# Fitting a helical minibinder to a bacterial SRPBCC protein

The binder covers a largely hydrophobic patch on a bacterial SRPBCC family protein, where aromatic side chains from strands, loops and a helix meet, with two arginines at one edge.

Target: MIIPDHIPKYNQSINYSVNLDCTPKDTWSIISTKSHLELFHPFCEKNSVKKWPGKGAIDELQYLNGWVFERNFLNWYENEGYDLLIGRKYGRQSYVSWRIAPTKYPTRSRISITIYPFIFNTGSKFIQKIPFSLFVKPQLDSYLRSVLGGLQWYVINQTPISRNHFGVHKWFSLKKGKK

Starting binder: KSEAEARREVREALRDLRRVVRRLGGRDPRLAEKYRMLYDIVRTGVYDSDMIMFLRAIIRSLR

Below, residues numbered up to 63 are the binder's, and higher numbers are the target's. Every structure and outcome comes from computational modelling, and none has been measured.

## Helices 2 and 3 and their connecting loop

The first variant combines p.Ile41Val, p.Asp48Trp, p.Asp50Gly and p.Met51Leu. Ile41 touches target Pro131, Asp48 and Asp50 form salt bridges with Arg92 and Arg88 respectively, and Met51 meets Arg92, Phe118 and Ile119. The set is expected to weaken binding greatly. No reliable placement emerges, perhaps because both arginines lose their acidic partners.

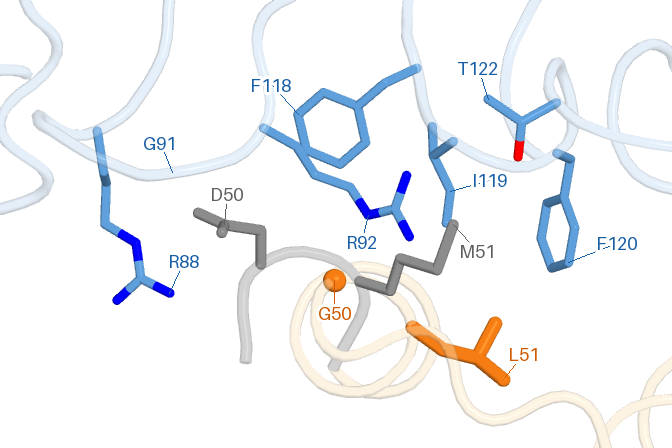
Mutations p.Met51Leu and p.Asp50Gly, overlaid on the earlier pose near Arg88, Arg92 and Phe118, with old side chains gray, new ones orange and target residues blue. Only one of the repeated predictions is pictured each time, with dashes for its possible hydrogen bonds; some don't hold up in repeat predictions, and the text doesn't count them.

Next come p.Val42Ala, at a position with no lasting target contact, and p.Ile58Thr, where isoleucine rests against target Phe120, Phe135 and Trp171. The way I see it, the pair is a predicted gain for binding, and it becomes the current lead. Thr58 only grazes Trp171, while Lys34 gains Phe135 and a hydrogen bond to the Leu134 backbone. Smaller side chains may let the helices settle differently, though neither mutation can be credited alone.

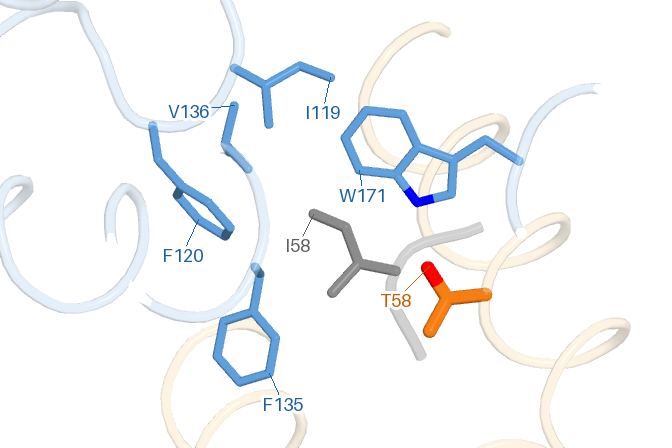
Mutation p.Ile58Thr with target Phe120, Phe135 and Trp171.

With p.Lys34Arg, p.Tyr35Gly, p.Ser49Tyr and p.Phe54Ile, the changes reach Lys34 and Tyr35 at target Phe135, Ser49, which hydrogen-bonds to Arg88, and Phe54, nestled among Ile119, Phe120 and Trp171. Predicted binding verdict: much worsened. Arg34 keeps the backbone bond, but Gly35 loses Phe135, Tyr49 merely leans on Arg88, and Ile54 misses Phe120. Losing two aromatic rings and the Arg88 hydrogen bonds probably adds up.

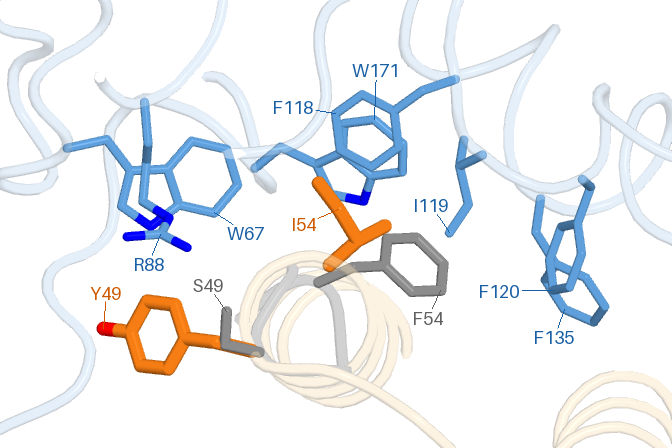
Mutations p.Phe54Ile and p.Ser49Tyr with target Arg88, Ile119 and Trp171.

Another variant pairs p.Tyr35Met, at the Phe135 contact, with p.Arg60Ala, where arginine hydrogen-bonds to the target's Leu174 backbone and lies along Lys176. The computed outcome is a loss of binding. Met35 still reaches Phe135, but Ala60 makes no contact and Lys34 lets go too, suggesting that both edges of the interface loosen.

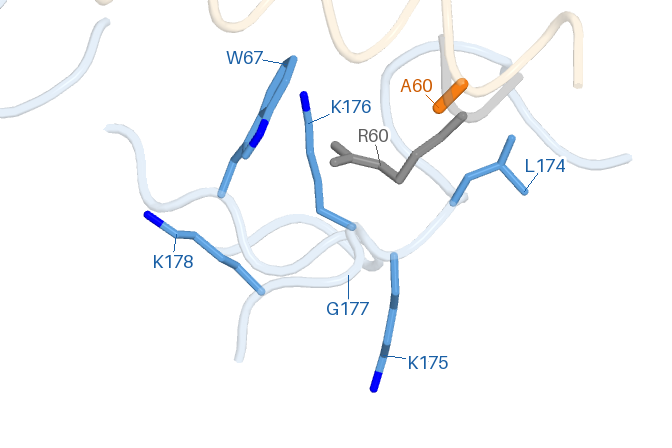
Mutation p.Arg60Ala with target Leu174 and Lys176.

## The arginine edge and its hydrophobic neighbors

Mutations p.Ile41Val and p.Asp50Asn trim a side chain touching target Phe120 and Pro131 and neutralize the partner of Arg88. This variant's predicted grip is far looser than before. The model cannot place it convincingly. Asparagine keeps aspartate's shape without its charge, which could matter, but Val41 confounds the comparison.

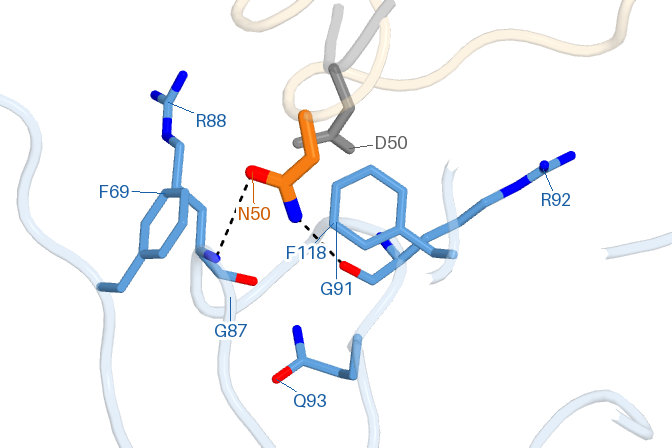
Mutation p.Asp50Asn with target Arg88, Arg92 and Phe118.

The set p.Met37Gln, p.Asp48Glu, p.Asp50Glu and p.Arg60Val lengthens both acids facing the arginines and alters the contacts with target Leu134 and Leu174. When introduced, it severely impairs modelled binding. Glu48 still pairs with Arg92, but Glu50 loses the Arg88 salt bridge and the hydrogen bond to Arg92's backbone. Gln37 only brushes Leu134, and Val60 cannot bond to Leu174. Position 50 seems to need the right reach as well as charge.

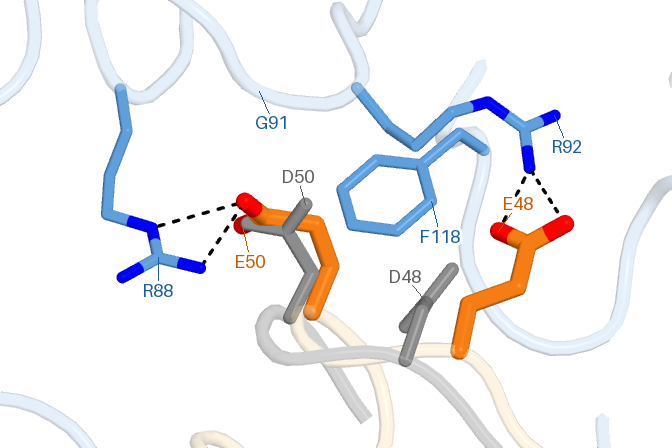
Mutations p.Asp50Glu and p.Asp48Glu with target Arg88 and Arg92.

Here p.Ile41Val, at the Phe120 and Pro131 contact, accompanies p.Ser61Lys, where serine sits against target Lys170. The pair is expected to weaken binding sharply. The docking becomes uncertain, so I can only infer thinner packing at 41 or repulsion between the lysines.

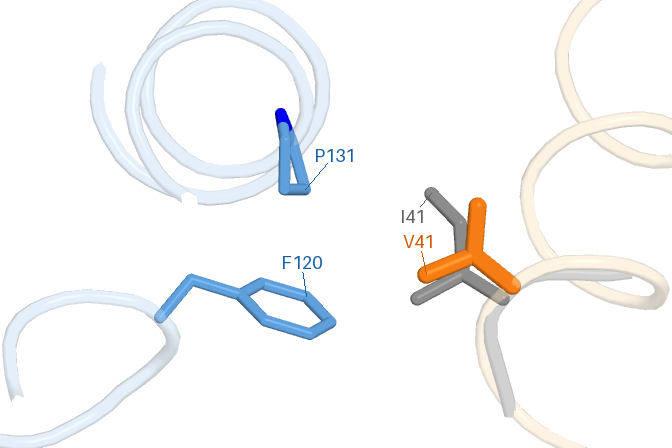
Mutation p.Ile41Val, overlaid on the earlier pose, with target Phe120 and Pro131.

## The aromatic floor and its rim

Take p.Tyr35Ile, p.Ile41Val, p.Met53Tyr and p.Phe54Arg together. Tyr35 and Ile41 face the target helix, Met53 lies across Trp67, Phe69 and Arg88, and Phe54 fills the hydrophobic center. As I read it, this is a heavy predicted loss. No trustworthy complex forms, and burying arginine among nonpolar groups is a plausible cause.

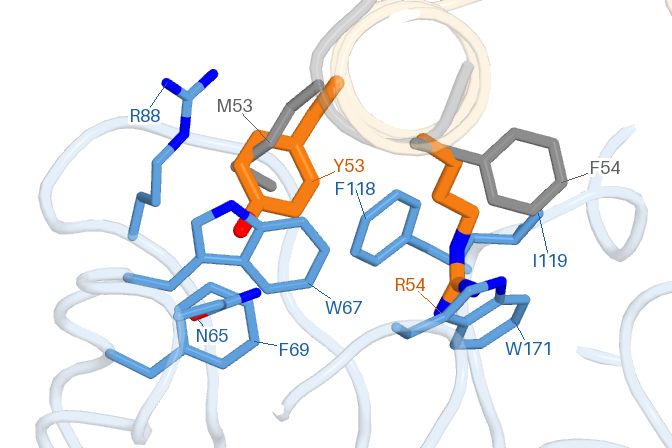
Mutations p.Phe54Arg and p.Met53Tyr, overlaid on the earlier pose, with target Trp67, Phe69 and Trp171.

Mutations p.Lys34Glu and p.Asp50Ser replace the residues that hydrogen-bond to the target backbone at Leu134 and Arg92. Computed binding verdict: greatly worsened. The binder docks another way, with Glu34 pairing with Arg92 and Ser50 out of contact. Relocating the negative charge may draw the wrong part of the binder toward that arginine.

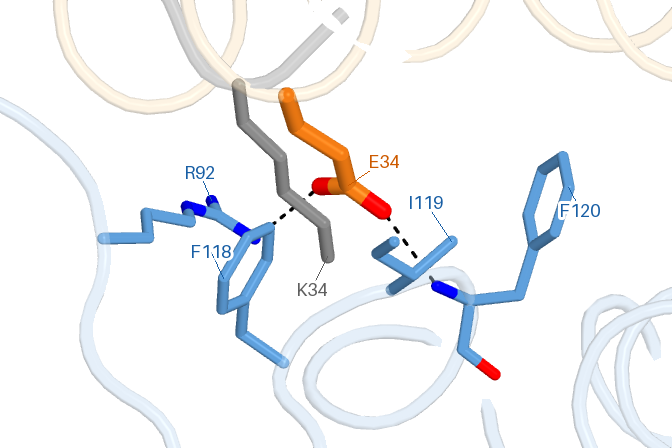
Mutation p.Lys34Glu, with the old binder overlaid on the new pose, near target Arg92, Phe118 and Phe120.

With p.Tyr35Phe and p.Met53Phe, the ring against target Phe135 sheds its hydroxyl and the methionine over Trp67 and Phe69 becomes aromatic. The predicted outcome is a large loss of binding. There is no dependable pose to inspect, though a rigid ring may fit poorly where methionine can bend.

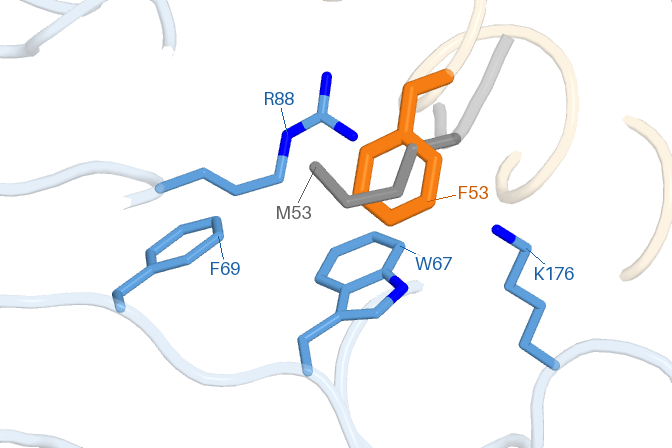
Mutation p.Met53Phe with target Trp67, Phe69 and Arg88.

Next are p.Lys1Met, p.Met37Ile, p.Ile41Tyr and p.Met51Glu. Lys1 is off the interface, Met37 touches target Leu134, Ile41 meets Phe120 and Pro131, and Met51 covers Ile119 and Phe120. The modelled grip is much looser than before. Placement is again unresolved, and I suspect the charge at 51, which would sit against nonpolar side chains.

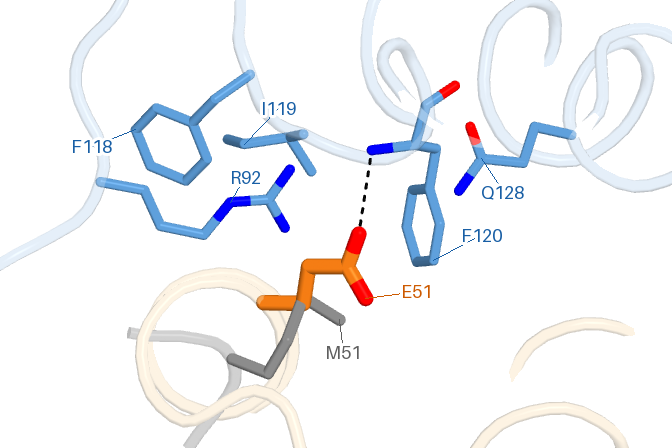
Mutation p.Met51Glu with target Phe118, Ile119 and Phe120.

The combination p.Lys34Asp, p.Asp50Ser, p.Phe54Tyr and p.Ser61Asn changes contacts with target Leu134, Arg88, Trp171 and Lys170, respectively. Introducing it badly impairs predicted binding. The binder reorients, with Asp34 at Arg92, Ser50 and Tyr54 near Phe135, and Asn61 at Thr122. The echo of the Glu34 variant suggests that the position of the acid steers docking.

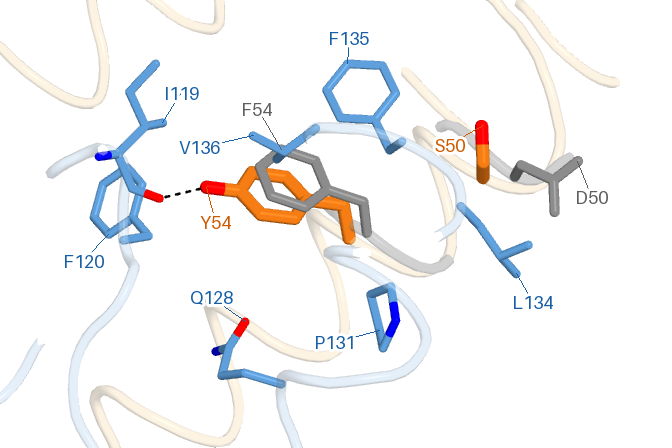
Mutations p.Phe54Tyr and p.Asp50Ser, with the old binder overlaid on the new pose, near target Pro131, Leu134 and Phe135.

Pairing p.Ile41Gly with p.Met53Phe removes the side chain against target Phe120 and Pro131 and enlarges the one over Trp67, Phe69 and Arg88. This is expected to weaken binding substantially. The binder slides, Gly41 loses contact, and Phe53 keeps only Trp67. A gap on one helix and extra bulk on the other may tilt it.

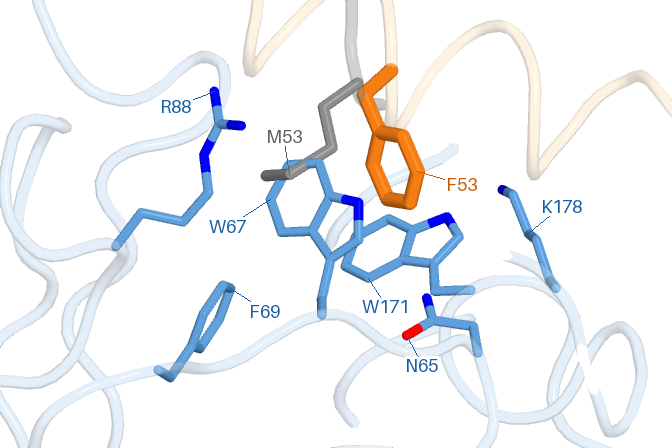
Mutation p.Met53Phe with target Trp67, Phe69 and Arg88.

## Along the target helix and across helix 3

For p.Glu33Lys and p.Met37Leu, only the methionine starts with a target contact, at Leu134. The way I see it, the pair is a predicted non-event for binding, and it is not kept. Lys33 stays clear while Leu37 skims Ile130 and Leu134, so this edge seems to tolerate a similar hydrophobe.

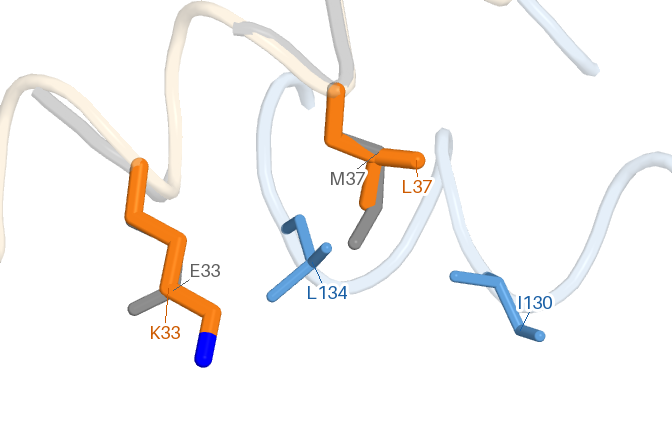
Mutations p.Met37Leu and p.Glu33Lys with target Ile130 and Leu134.

Mutations p.Tyr35Ile and p.Ala57Gln replace the ring on target Phe135 and the methyl tucked against Trp67 and Trp171. Modelled binding verdict: far worse. Gln57 adds a hydrogen bond to Trp171's backbone, but Ile35 leaves Phe135, and both Lys34 and Arg60 lose their backbone bonds. One new bond apparently cannot offset those losses.

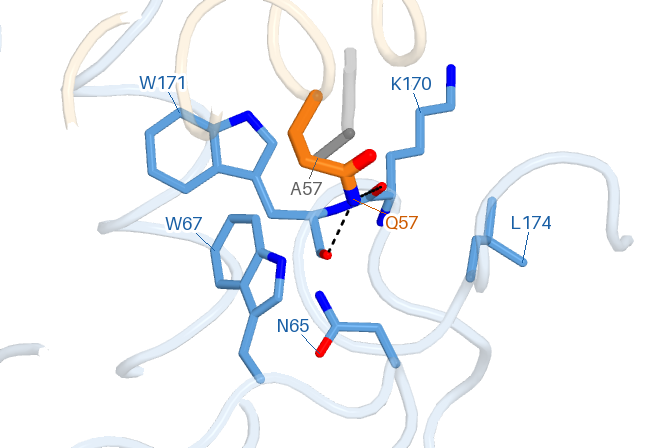
Mutation p.Ala57Gln with target Trp67 and Trp171.

Now consider p.Ala6Val, p.Met37Leu, p.Ser49Glu and p.Arg63Gln. Ala6 and Arg63 have no regular target partners, Met37 touches Leu134, and Ser49 hydrogen-bonds to Arg88. The predicted outcome is a gain in binding, making this the current lead. Glu49 forms a salt bridge with Arg88, and Leu37 and Ile41 both meet Ile130, although Lys34 loses its backbone bond. The added charge pair is my likeliest explanation, but it is never isolated.

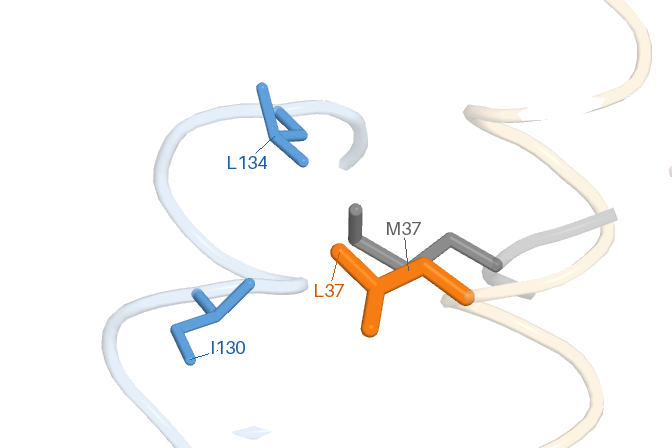
Mutation p.Met37Leu with target Ile130 and Leu134.

On that background come p.Tyr35Leu, p.Leu37Val, p.Phe54Tyr and p.Arg60Gln, at contacts with target Phe135, Ile130, the hydrophobic center and Leu174. The computed grip is far looser than before. Leu35 and Val37 keep their partners, Tyr54 trades Phe120 for Trp67 and Phe118, and Gln60 bonds to Lys175's backbone instead. These contacts don't explain so large a drop, though burying a hydroxyl could contribute.

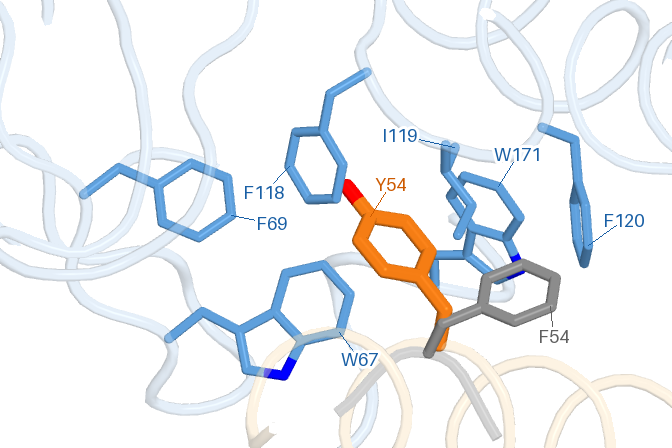
Mutation p.Phe54Tyr with target Trp67, Phe118, Phe120 and Trp171.

Mutations p.Ile41Tyr and p.Val46Pro alter residues touching target Ile130 and Pro131, and Arg92, respectively. When introduced, they have no real effect on predicted binding and are not carried forward. Tyr41 also reaches Phe120 and Ile127, but Pro46 only grazes Arg92, Leu37 loses Ile130 and Met51 loses Phe120. Gains and losses may cancel.

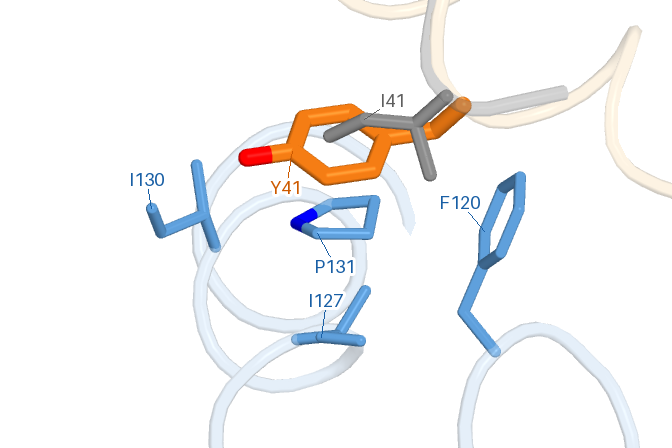
Mutation p.Ile41Tyr with target Phe120, Ile127, Ile130 and Pro131.

## What this surface wants

The best design carries p.Ala6Val, p.Met37Leu, p.Val42Ala, p.Ser49Glu, p.Ile58Thr and p.Arg63Gln. Its interface is confidently modelled, and it is predicted to bind far better than the start.

Final binder: KSEAEVRREVREALRDLRRVVRRLGGRDPRLAEKYRLLYDIARTGVYDEDMIMFLRATIRSLQ

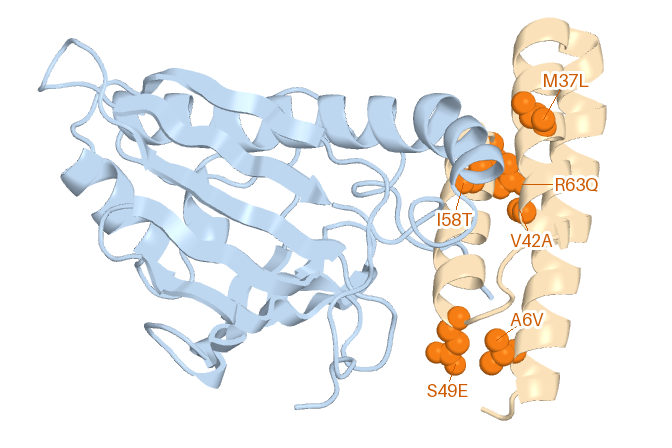
The final complex, with the target pale blue, the binder pale orange and side chains differing from the start as orange spheres.

Because mutations always come in groups, these preferences are inferences. The predictions favor an acidic cluster of Asp48, Glu49 and especially Asp50 against target Arg88 and Arg92. In the center they favor nonpolar Met51 and Phe54 around Phe120, flexible Met53 over Trp67 and Phe69, and small residues at 57 and 58. Along the target helix they favor Lys34, Tyr35 and Leu38 at Phe135, leucine or methionine at 37, and a sizeable side chain at 41, either isoleucine or tyrosine. Arg60 and Ser61 hold the far rim at Leu174 and Lys170.

The changes to avoid, on these predictions, are replacing Asp50, Phe54 or Tyr35, shrinking Ile41, placing a ring at 53, putting charge in the hydrophobic center, and moving the acid from 50 to 34.